The target is 5-carboxymethyl-2-hydroxymuconate isomerase from Methylophaga.

Target sequence: MPHCIVEYSNTLLDRLSPAELLGTVHDVAEDSGLFVPAHIKSRAQGYDLFILDEKISDFIHVTVRLHQGRSVSQKQHLSSEILQAVSELVLGSVSITVEIVEMDSAAYTKQVFEDEAYGD

Starting minibinder sequence: NYSMEGYSPAEQKRRLKIFQAQVEVYRVVHRFRKAIRNGELSKREEVEARATIAFLKGVADFLQSLVD

In silico complex, binder last:
């Protein structure tokens, strides 16, 4: 159920792999203990066009959407752990922001269809 | 380039699987870095872990070359 959404400037790719970035964010969410690991869904998107302060070359923005019911302290800890882990991946000029967003559980709907012949 | 535009559906699927493999390699790197940061390894084990991290980054670079 949590959705981890990672957005970044494509100019960052010279110094950070999106695979490393996404894998790190996914791991921090898993290690938090707040979620069933199989429910964590993570994705990344690069941007060619963006505006930042002239002194800042790149950005990374992480959004974690989760069901209500976690305390403010749990959400603050999660965002801090993500910020710390992402900060360790990159040197130089970058804006890193993390946002935890509660979803209304009563309005959230999901269905999963699995491969029946799974065995690869 | 991580854009899927202009690739056939089969090539898009191939590129996604390679990306997911890179993610798994980097997740192992992250776990070694975390063990080092948390002081969970002896001095000798830390040397070996750092060598392993360097090797795994090379594996990730090879995987990237398959989609460049």
């Amino acid at each position: 159920m949590p959705h981890c959404i990672v957005e970044y400037s494509n100019t960052l790719l010279d110094r950070l792999s999106p695979a490393e970035l996404l894998g790190t964010v996914h791991d921090v969410a898993e290690d938090s203990g707040l979620f069933v690991p199989a429910h964590i869904k993570s994705r990344a998107q690069g941007y060619d066009l963006f505006i930042l302060d002239e002194k800042i070359s790149d950005f990374i923005h992480v959004t974690v959407r989760l069901h209500q019911g976690r305390s403010v302290s749990q959400k603050q800890h999660l965002s801090s752990e993500i910020l710390q882990a992402v900060s360790e991946l990159v040197l130089g000029s970058v804006s890193i922001t993390v946002e935890i967003v509660e979803m209304d559980s009563a309005a959230y709907t999901k269905q999963v269809f699995e491969d029946e012949a799974y065995g690869d | 380039n991580y854009s899927m535009e202009g690739y056939s559906p089969a090539e898009q699927k191939r590129r996604l699987k390679i990306f997911q493999a890179q993610v798994e390699v980097y997740r192992v790197v992250h776990r070694f870095r975390k063990a080092i940061r948390n002081g969970e390894l002896s001095k000798r084990e830390e040397v070996e872990a750092r060598a392993t991290i360097a090797f795994l980054k090379g594996v990730a670079d090879f995987l990237q070359s398959l989609v460049d």

All structures and effects described here come from computation, not from experiment.

## Variant 1: R27Y, R37A

Together, R27Y and R37A are predicted to be strongly deleterious. On the binder's first helix, Arg27 forms salt bridges with target Asp27 and Glu30, and Arg37 with target Glu88. Neither replacement carries a charge to pair with these acids, which may be why the variant cannot be placed reliably on the target. The starting design remains the baseline.

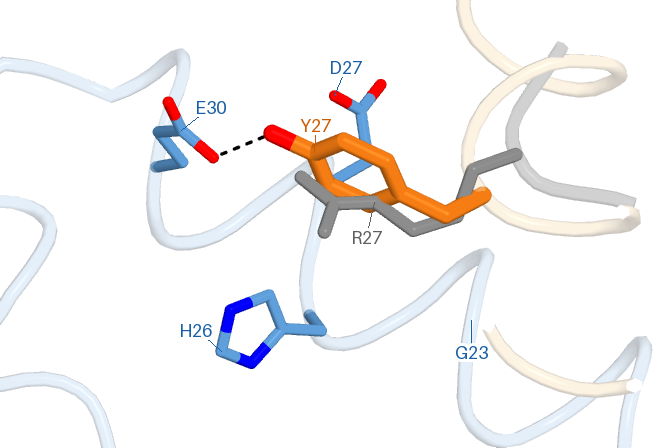
R27Y beside target Gly23, His26, Asp27 and Glu30, with the old side chain gray, the new one orange and target residues blue. The close-ups each come from a single predicted structure, whose polar contacts are dashed; the text follows the consensus of the predictions, so the two can differ.

## Variant 2: E24R, K57R

With E24R and K57R, computed binding goes up, and both enter the baseline. Arg57, on the binder's second helix, gains a salt bridge to target Glu20, while binder Arg33 leaves that acid and hydrogen-bonds to the backbone of target Glu88. Binder position 24 makes no steady contact either way, though reversing its charge may suit this acidic surface.

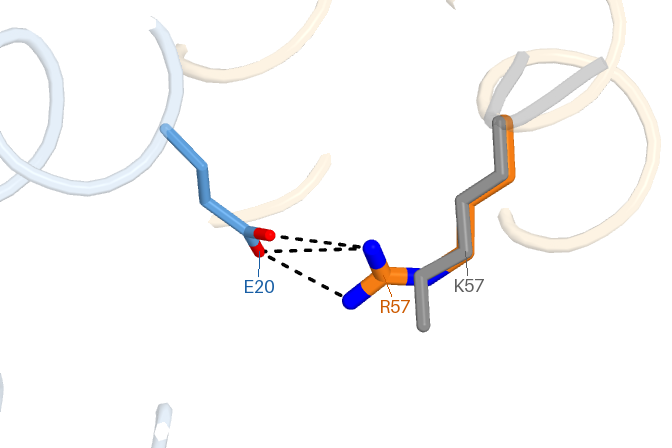
K57R beside target Glu20.

## Variant 3: Y2R, Y26N

Y2R with Y26N makes predicted binding much weaker. In the baseline, Tyr2 in a binder loop rests against target Leu13 and Pro18, and Tyr26 on the first helix covers target Ser17, Ala19 and Glu20. No dependable complex emerges without the two rings, plausibly because flexible arginine and small, polar asparagine cannot replace their broad packing surfaces.

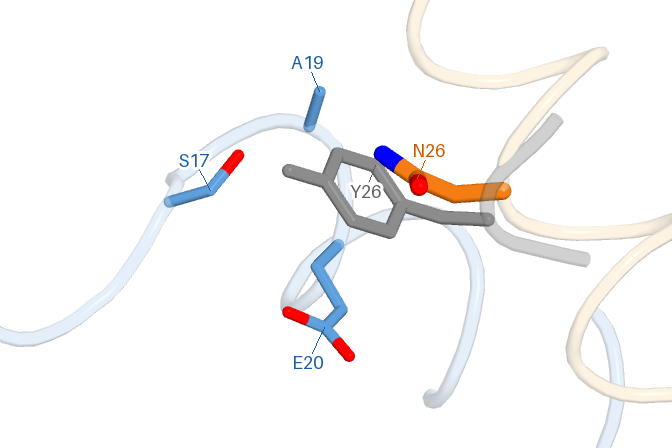
Y26N with target Ser17, Ala19 and Glu20.

## Variant 4: Y26F, R31H

Computed binding goes down with Y26F and R31H. Phenylalanine keeps the tyrosine's contacts, but His31 only grazes target Asp27, where Arg31 paired with both target Asp27 and Asp31. Binder Arg33 also loses its hydrogen bond. The shorter, mostly uncharged histidine is the likelier cause, although the missing tyrosine hydroxyl could contribute.

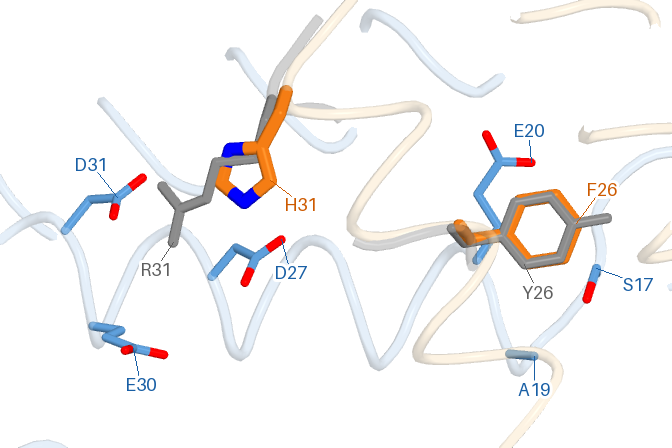
Y26F and R31H with target Ser17, Ala19, Glu20, Asp27, Glu30 and Asp31.

## Variant 5: V23L, R57K

The pair V23L and R57K is predicted to be neutral and is not carried forward. Leucine meets target Ala19 as valine does, and lysine here keeps the salt bridge to target Glu20. New contacts, including a hydrogen bond from binder His30 to target Asp31, may offset packing lost by binder Phe19 and Arg27.

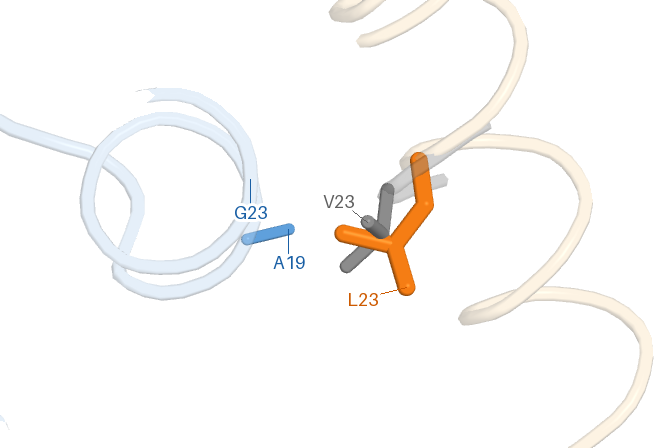
V23L beside target Ala19 and Gly23.

## Variant 6: Q22V, Y26S

Q22V and Y26S send computed binding sharply down, leaving no reliable bound arrangement. Gln22, on the binder's first helix, only brushes target Ala19, whereas Tyr26 lies across target Ser17, Ala19 and Glu20. Serine is far too small to fill that space, so losing the ring probably matters more.

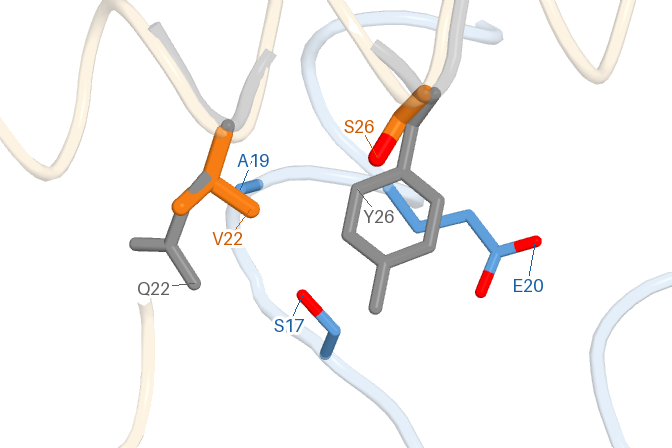
Y26S and Q22V with target Ser17, Ala19 and Glu20.

## Variant 7: Q22M, R37K

Q22M plus R37K is predicted to be beneficial and becomes the baseline. Met22 settles against target Ala19, which glutamine hardly reached, and Lys37 preserves the salt bridge to target Glu88. A flexible, nonpolar side chain suits the alanine's methyl group and may explain the gain, though neither change is tested alone.

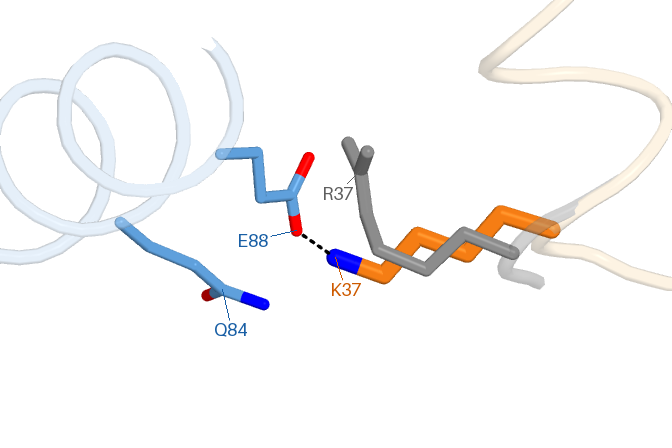
R37K beside target Gln84 and Glu88.

## Variant 8: F19V, K34R

After F19V and K34R, both on the first helix, predicted binding is much weaker. Phe19 sits on a nonpolar patch formed by target Pro18, Ala19 and Leu22, which the shorter valine fails to reach. Binder Tyr2 also loses target Leu13. Arg34 retains the lysine's salt bridge to target Asp31, so lost packing is the visible difference, but either change could be costly.

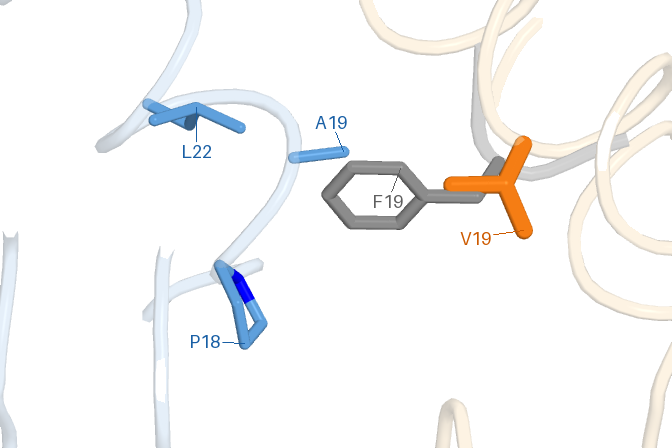
F19V with target Pro18, Ala19 and Leu22.

## Variant 9: M22W, R33K

Combining M22W with R33K is predicted to be strongly deleterious. Tryptophan reaches target Pro18 as well as Ala19, but Lys33 gives up the arginine's faint contacts, and binder Arg57 loses its salt bridge to target Glu20. The bulky ring may shift how the binder sits, costing more than its added contact provides.

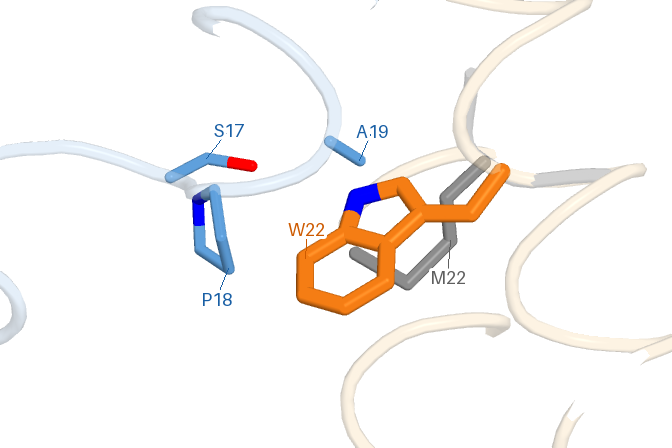
M22W with target Ser17, Pro18 and Ala19.

## Variant 10: M22V, Y26L

With M22V and Y26L, computed binding falls steeply, and the binder's placement becomes uncertain. The original residues both lie against target Ala19, with Tyr26 extending to target Ser17 and Glu20. Both replacements are hydrophobic, which suggests that this patch also needs reach or a flat ring.

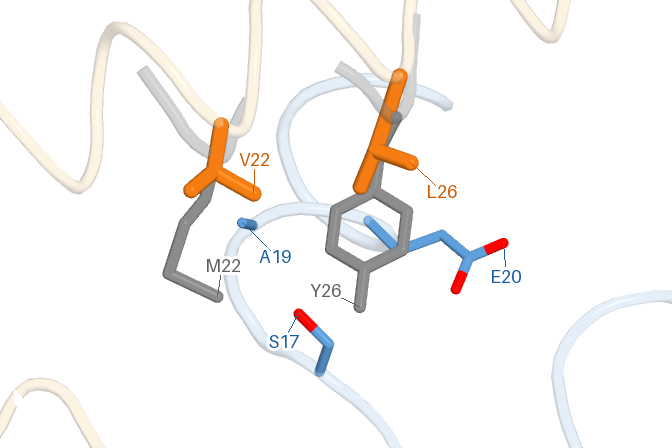
Y26L and M22V with target Ser17, Ala19 and Glu20.

## Variant 11: R27G, H30R

R27G and H30R give stronger predicted binding, and both join the baseline. Gly27 surrenders the salt bridges to target Asp27 and Glu30. However, where His30 only lay against target Asp27, Arg30 stretches along target Thr24, Asp27 and Val28 and pairs with Asp27 and Asp31.

Binder Val23 gains target Leu22 and Gly23, while Tyr2 and Tyr26 lose target Leu13 and Ser17, respectively. Glycine usually destabilizes a helix, but here its small size may let the binder and target helices draw closer.

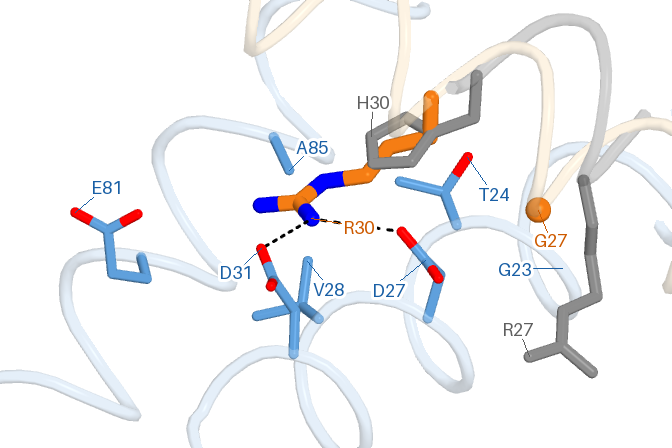
H30R and R27G with target Gly23, Thr24, Asp27, Val28 and Asp31.

## Variant 12: V23R, Y26R

V23R and Y26R weaken predicted binding greatly, and no trustworthy complex is found. In the baseline, Val23 fits against target Ala19, Leu22 and Gly23, with binder Tyr26 alongside. Long, charged side chains probably fit this close, largely nonpolar contact poorly, despite the acids nearby.

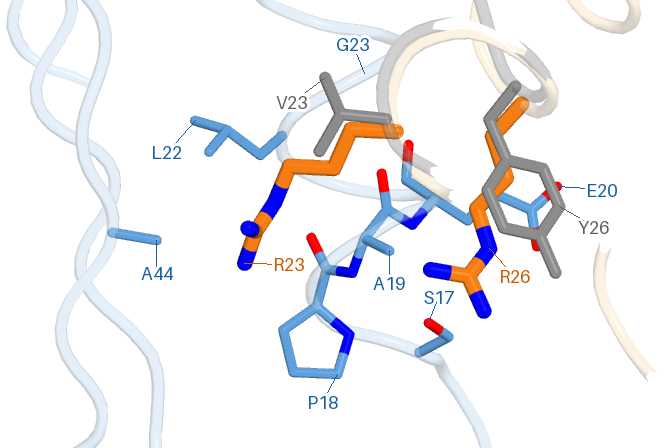
V23R and Y26R laid onto the baseline's pose, near target Ala19, Glu20, Leu22 and Gly23.

## Variant 13: R30H, R33K

R30H with R33K leaves computed binding about level, so the baseline stands. His30 lacks the arginine's salt bridges but still touches target Thr24 and hydrogen-bonds to target Asp27, while Lys33 skims target Leu89. Binder Phe19 loses its packing, perhaps balanced by new contacts from binder Arg31 and Lys34. That R33K is tolerated here points toward tryptophan as the problem in variant 9.

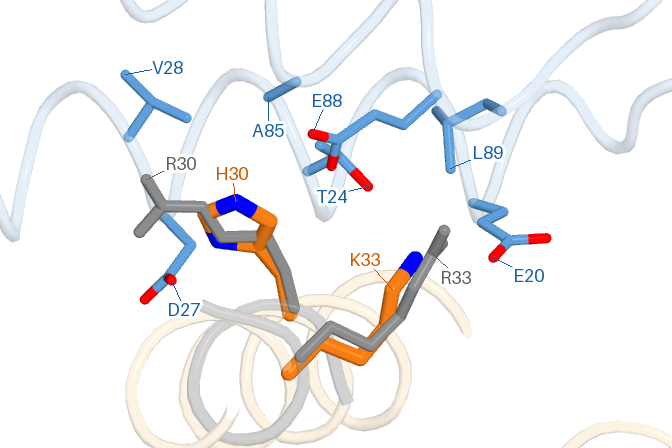
R30H and R33K with target Glu20, Thr24, Asp27, Val28, Glu88 and Leu89.

## Variant 14: K34R, D68N

K34R and D68N are predicted to be highly deleterious together. Arg34 still pairs with target Asp31, and the binder's last residue has no stable contact in either form. Binder Val23 loses target Leu22 and Gly23, and Arg30 loses target Val28, while binder Tyr2, Tyr26 and Arg33 gain contacts. This suggests a shifted fit but does not fully explain so large a drop.

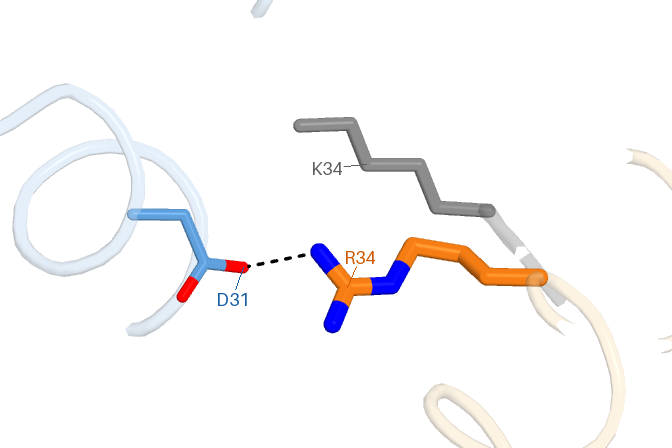
K34R beside target Asp31.

## Variant 15: K13E, K34R

Pairing K13E with K34R lowers computed binding sharply. Position 13 on the binder's first helix stays out of contact, though a new negative charge may be unwelcome near an acidic site. Arg34 now scarcely reaches target Asp31, and binder Val23 and Arg30 lose the same packing as in variant 14. The shared K34R is the likely cause and may also have contributed in variant 8.

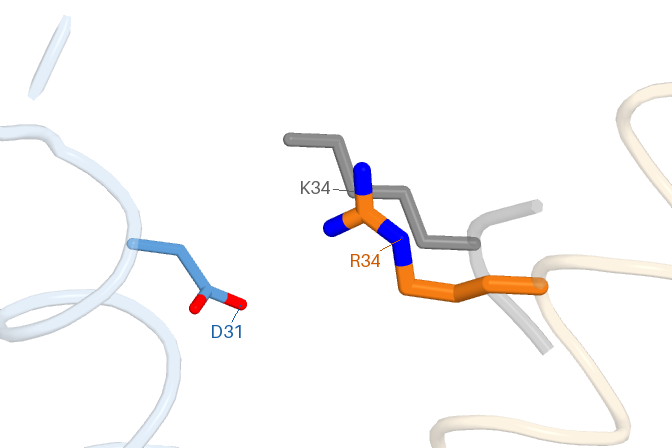
K34R with target Asp31.

## Variant 16: K17R, K37R

K17R and K37R are predicted to be neutral and are not kept. Position 17 on the binder's first helix makes no lasting contact. Arg37 keeps the salt bridge to target Glu88, adds one to Glu81 and hydrogen-bonds to Gln84, and binder Arg24 and Arg30 also gain salt bridges. These extra pairs may bring little because charged groups must shed water to form them.

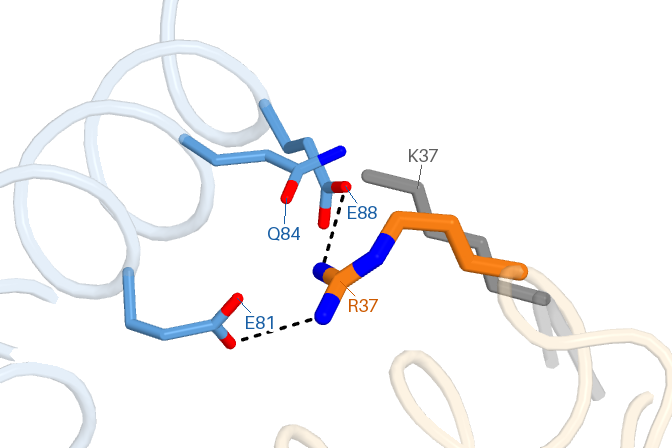
K37R with target Glu81, Gln84 and Glu88.

## Variant 17: R30L, K37I

With R30L and K37I, predicted binding is far weaker, and the binder finds no convincing position. Leucine cannot reproduce the salt bridges from Arg30 to target Asp27 and Asp31, nor isoleucine the one from Lys37 to target Glu88. Facing these acids with nonpolar groups probably accounts for the loss.

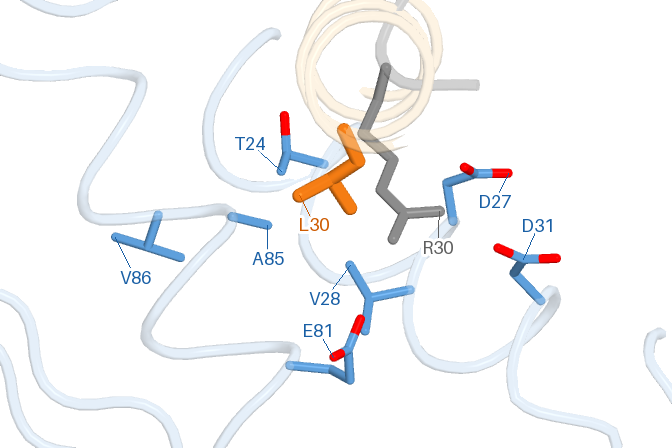
R30L laid onto the baseline's pose, near target Thr24, Asp27, Val28 and Asp31.

## Variant 18: Y26L, K34Y

Y26L and K34Y drive computed binding far down, with no well-defined complex. Leucine replaces the ring lying against target Ala19 and Glu20, and tyrosine removes the charge paired with target Asp31. Either loss could be responsible, and the baseline is unchanged.

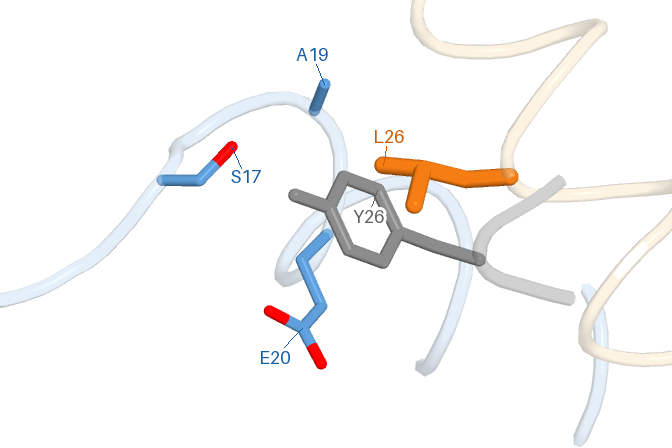
Y26L with target Ser17, Ala19 and Glu20.

## What the predictions favor

The best design is variant 11, which carries Q22M, E24R, R27G, H30R, R37K and K57R. Its interface is modelled with confidence, and its predicted binding is much stronger than that of the starting design.

Final sequence: NYSMEGYSPAEQKRRLKIFQAMVRVYGVVRRFRKAIKNGELSKREEVEARATIAFLRGVADFLQSLVD

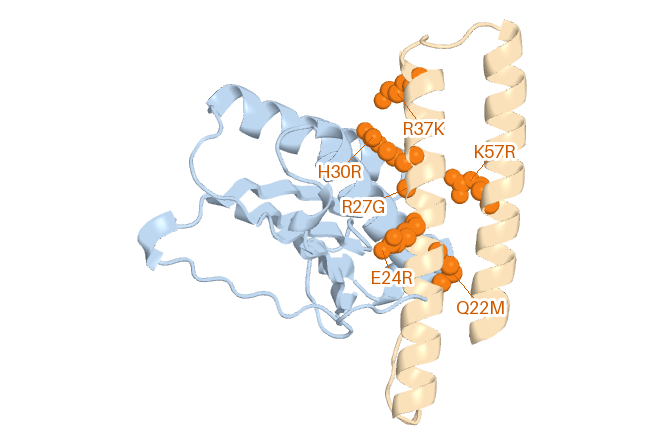
The final complex, with the target pale blue, the binder pale orange and side chains that differ from the start as orange spheres.

Because changes come in pairs, preferences at single positions are inferences. The predictions favor a binder helix with nonpolar packing followed by a row of positive charges. Binder Phe19, Met22, Val23 and Tyr26, helped by Tyr2 in the loop, cover the target between Pro18 and Gly23. An aromatic ring at 26 looks especially important, since every variant without one fares far worse. Methionine suits 22, valine or leucine suits 23, and phenylalanine is the safer choice at 19.

Among the charges, binder Arg30 and Arg31 pair with target Asp27 and Asp31, Lys34 with target Asp31, Lys37 with target Glu88, and Arg57 with target Glu20. Lysine is favored at 34, whereas either lysine or arginine appears acceptable at 37 and 57. With glycine at 27, position 30 accepts arginine or histidine.

The predictions argue against arginine in place of the binder's packing residues, tryptophan at 22, histidine at 31, arginine at 34, and nonpolar replacements for the charges at 30, 34 and 37.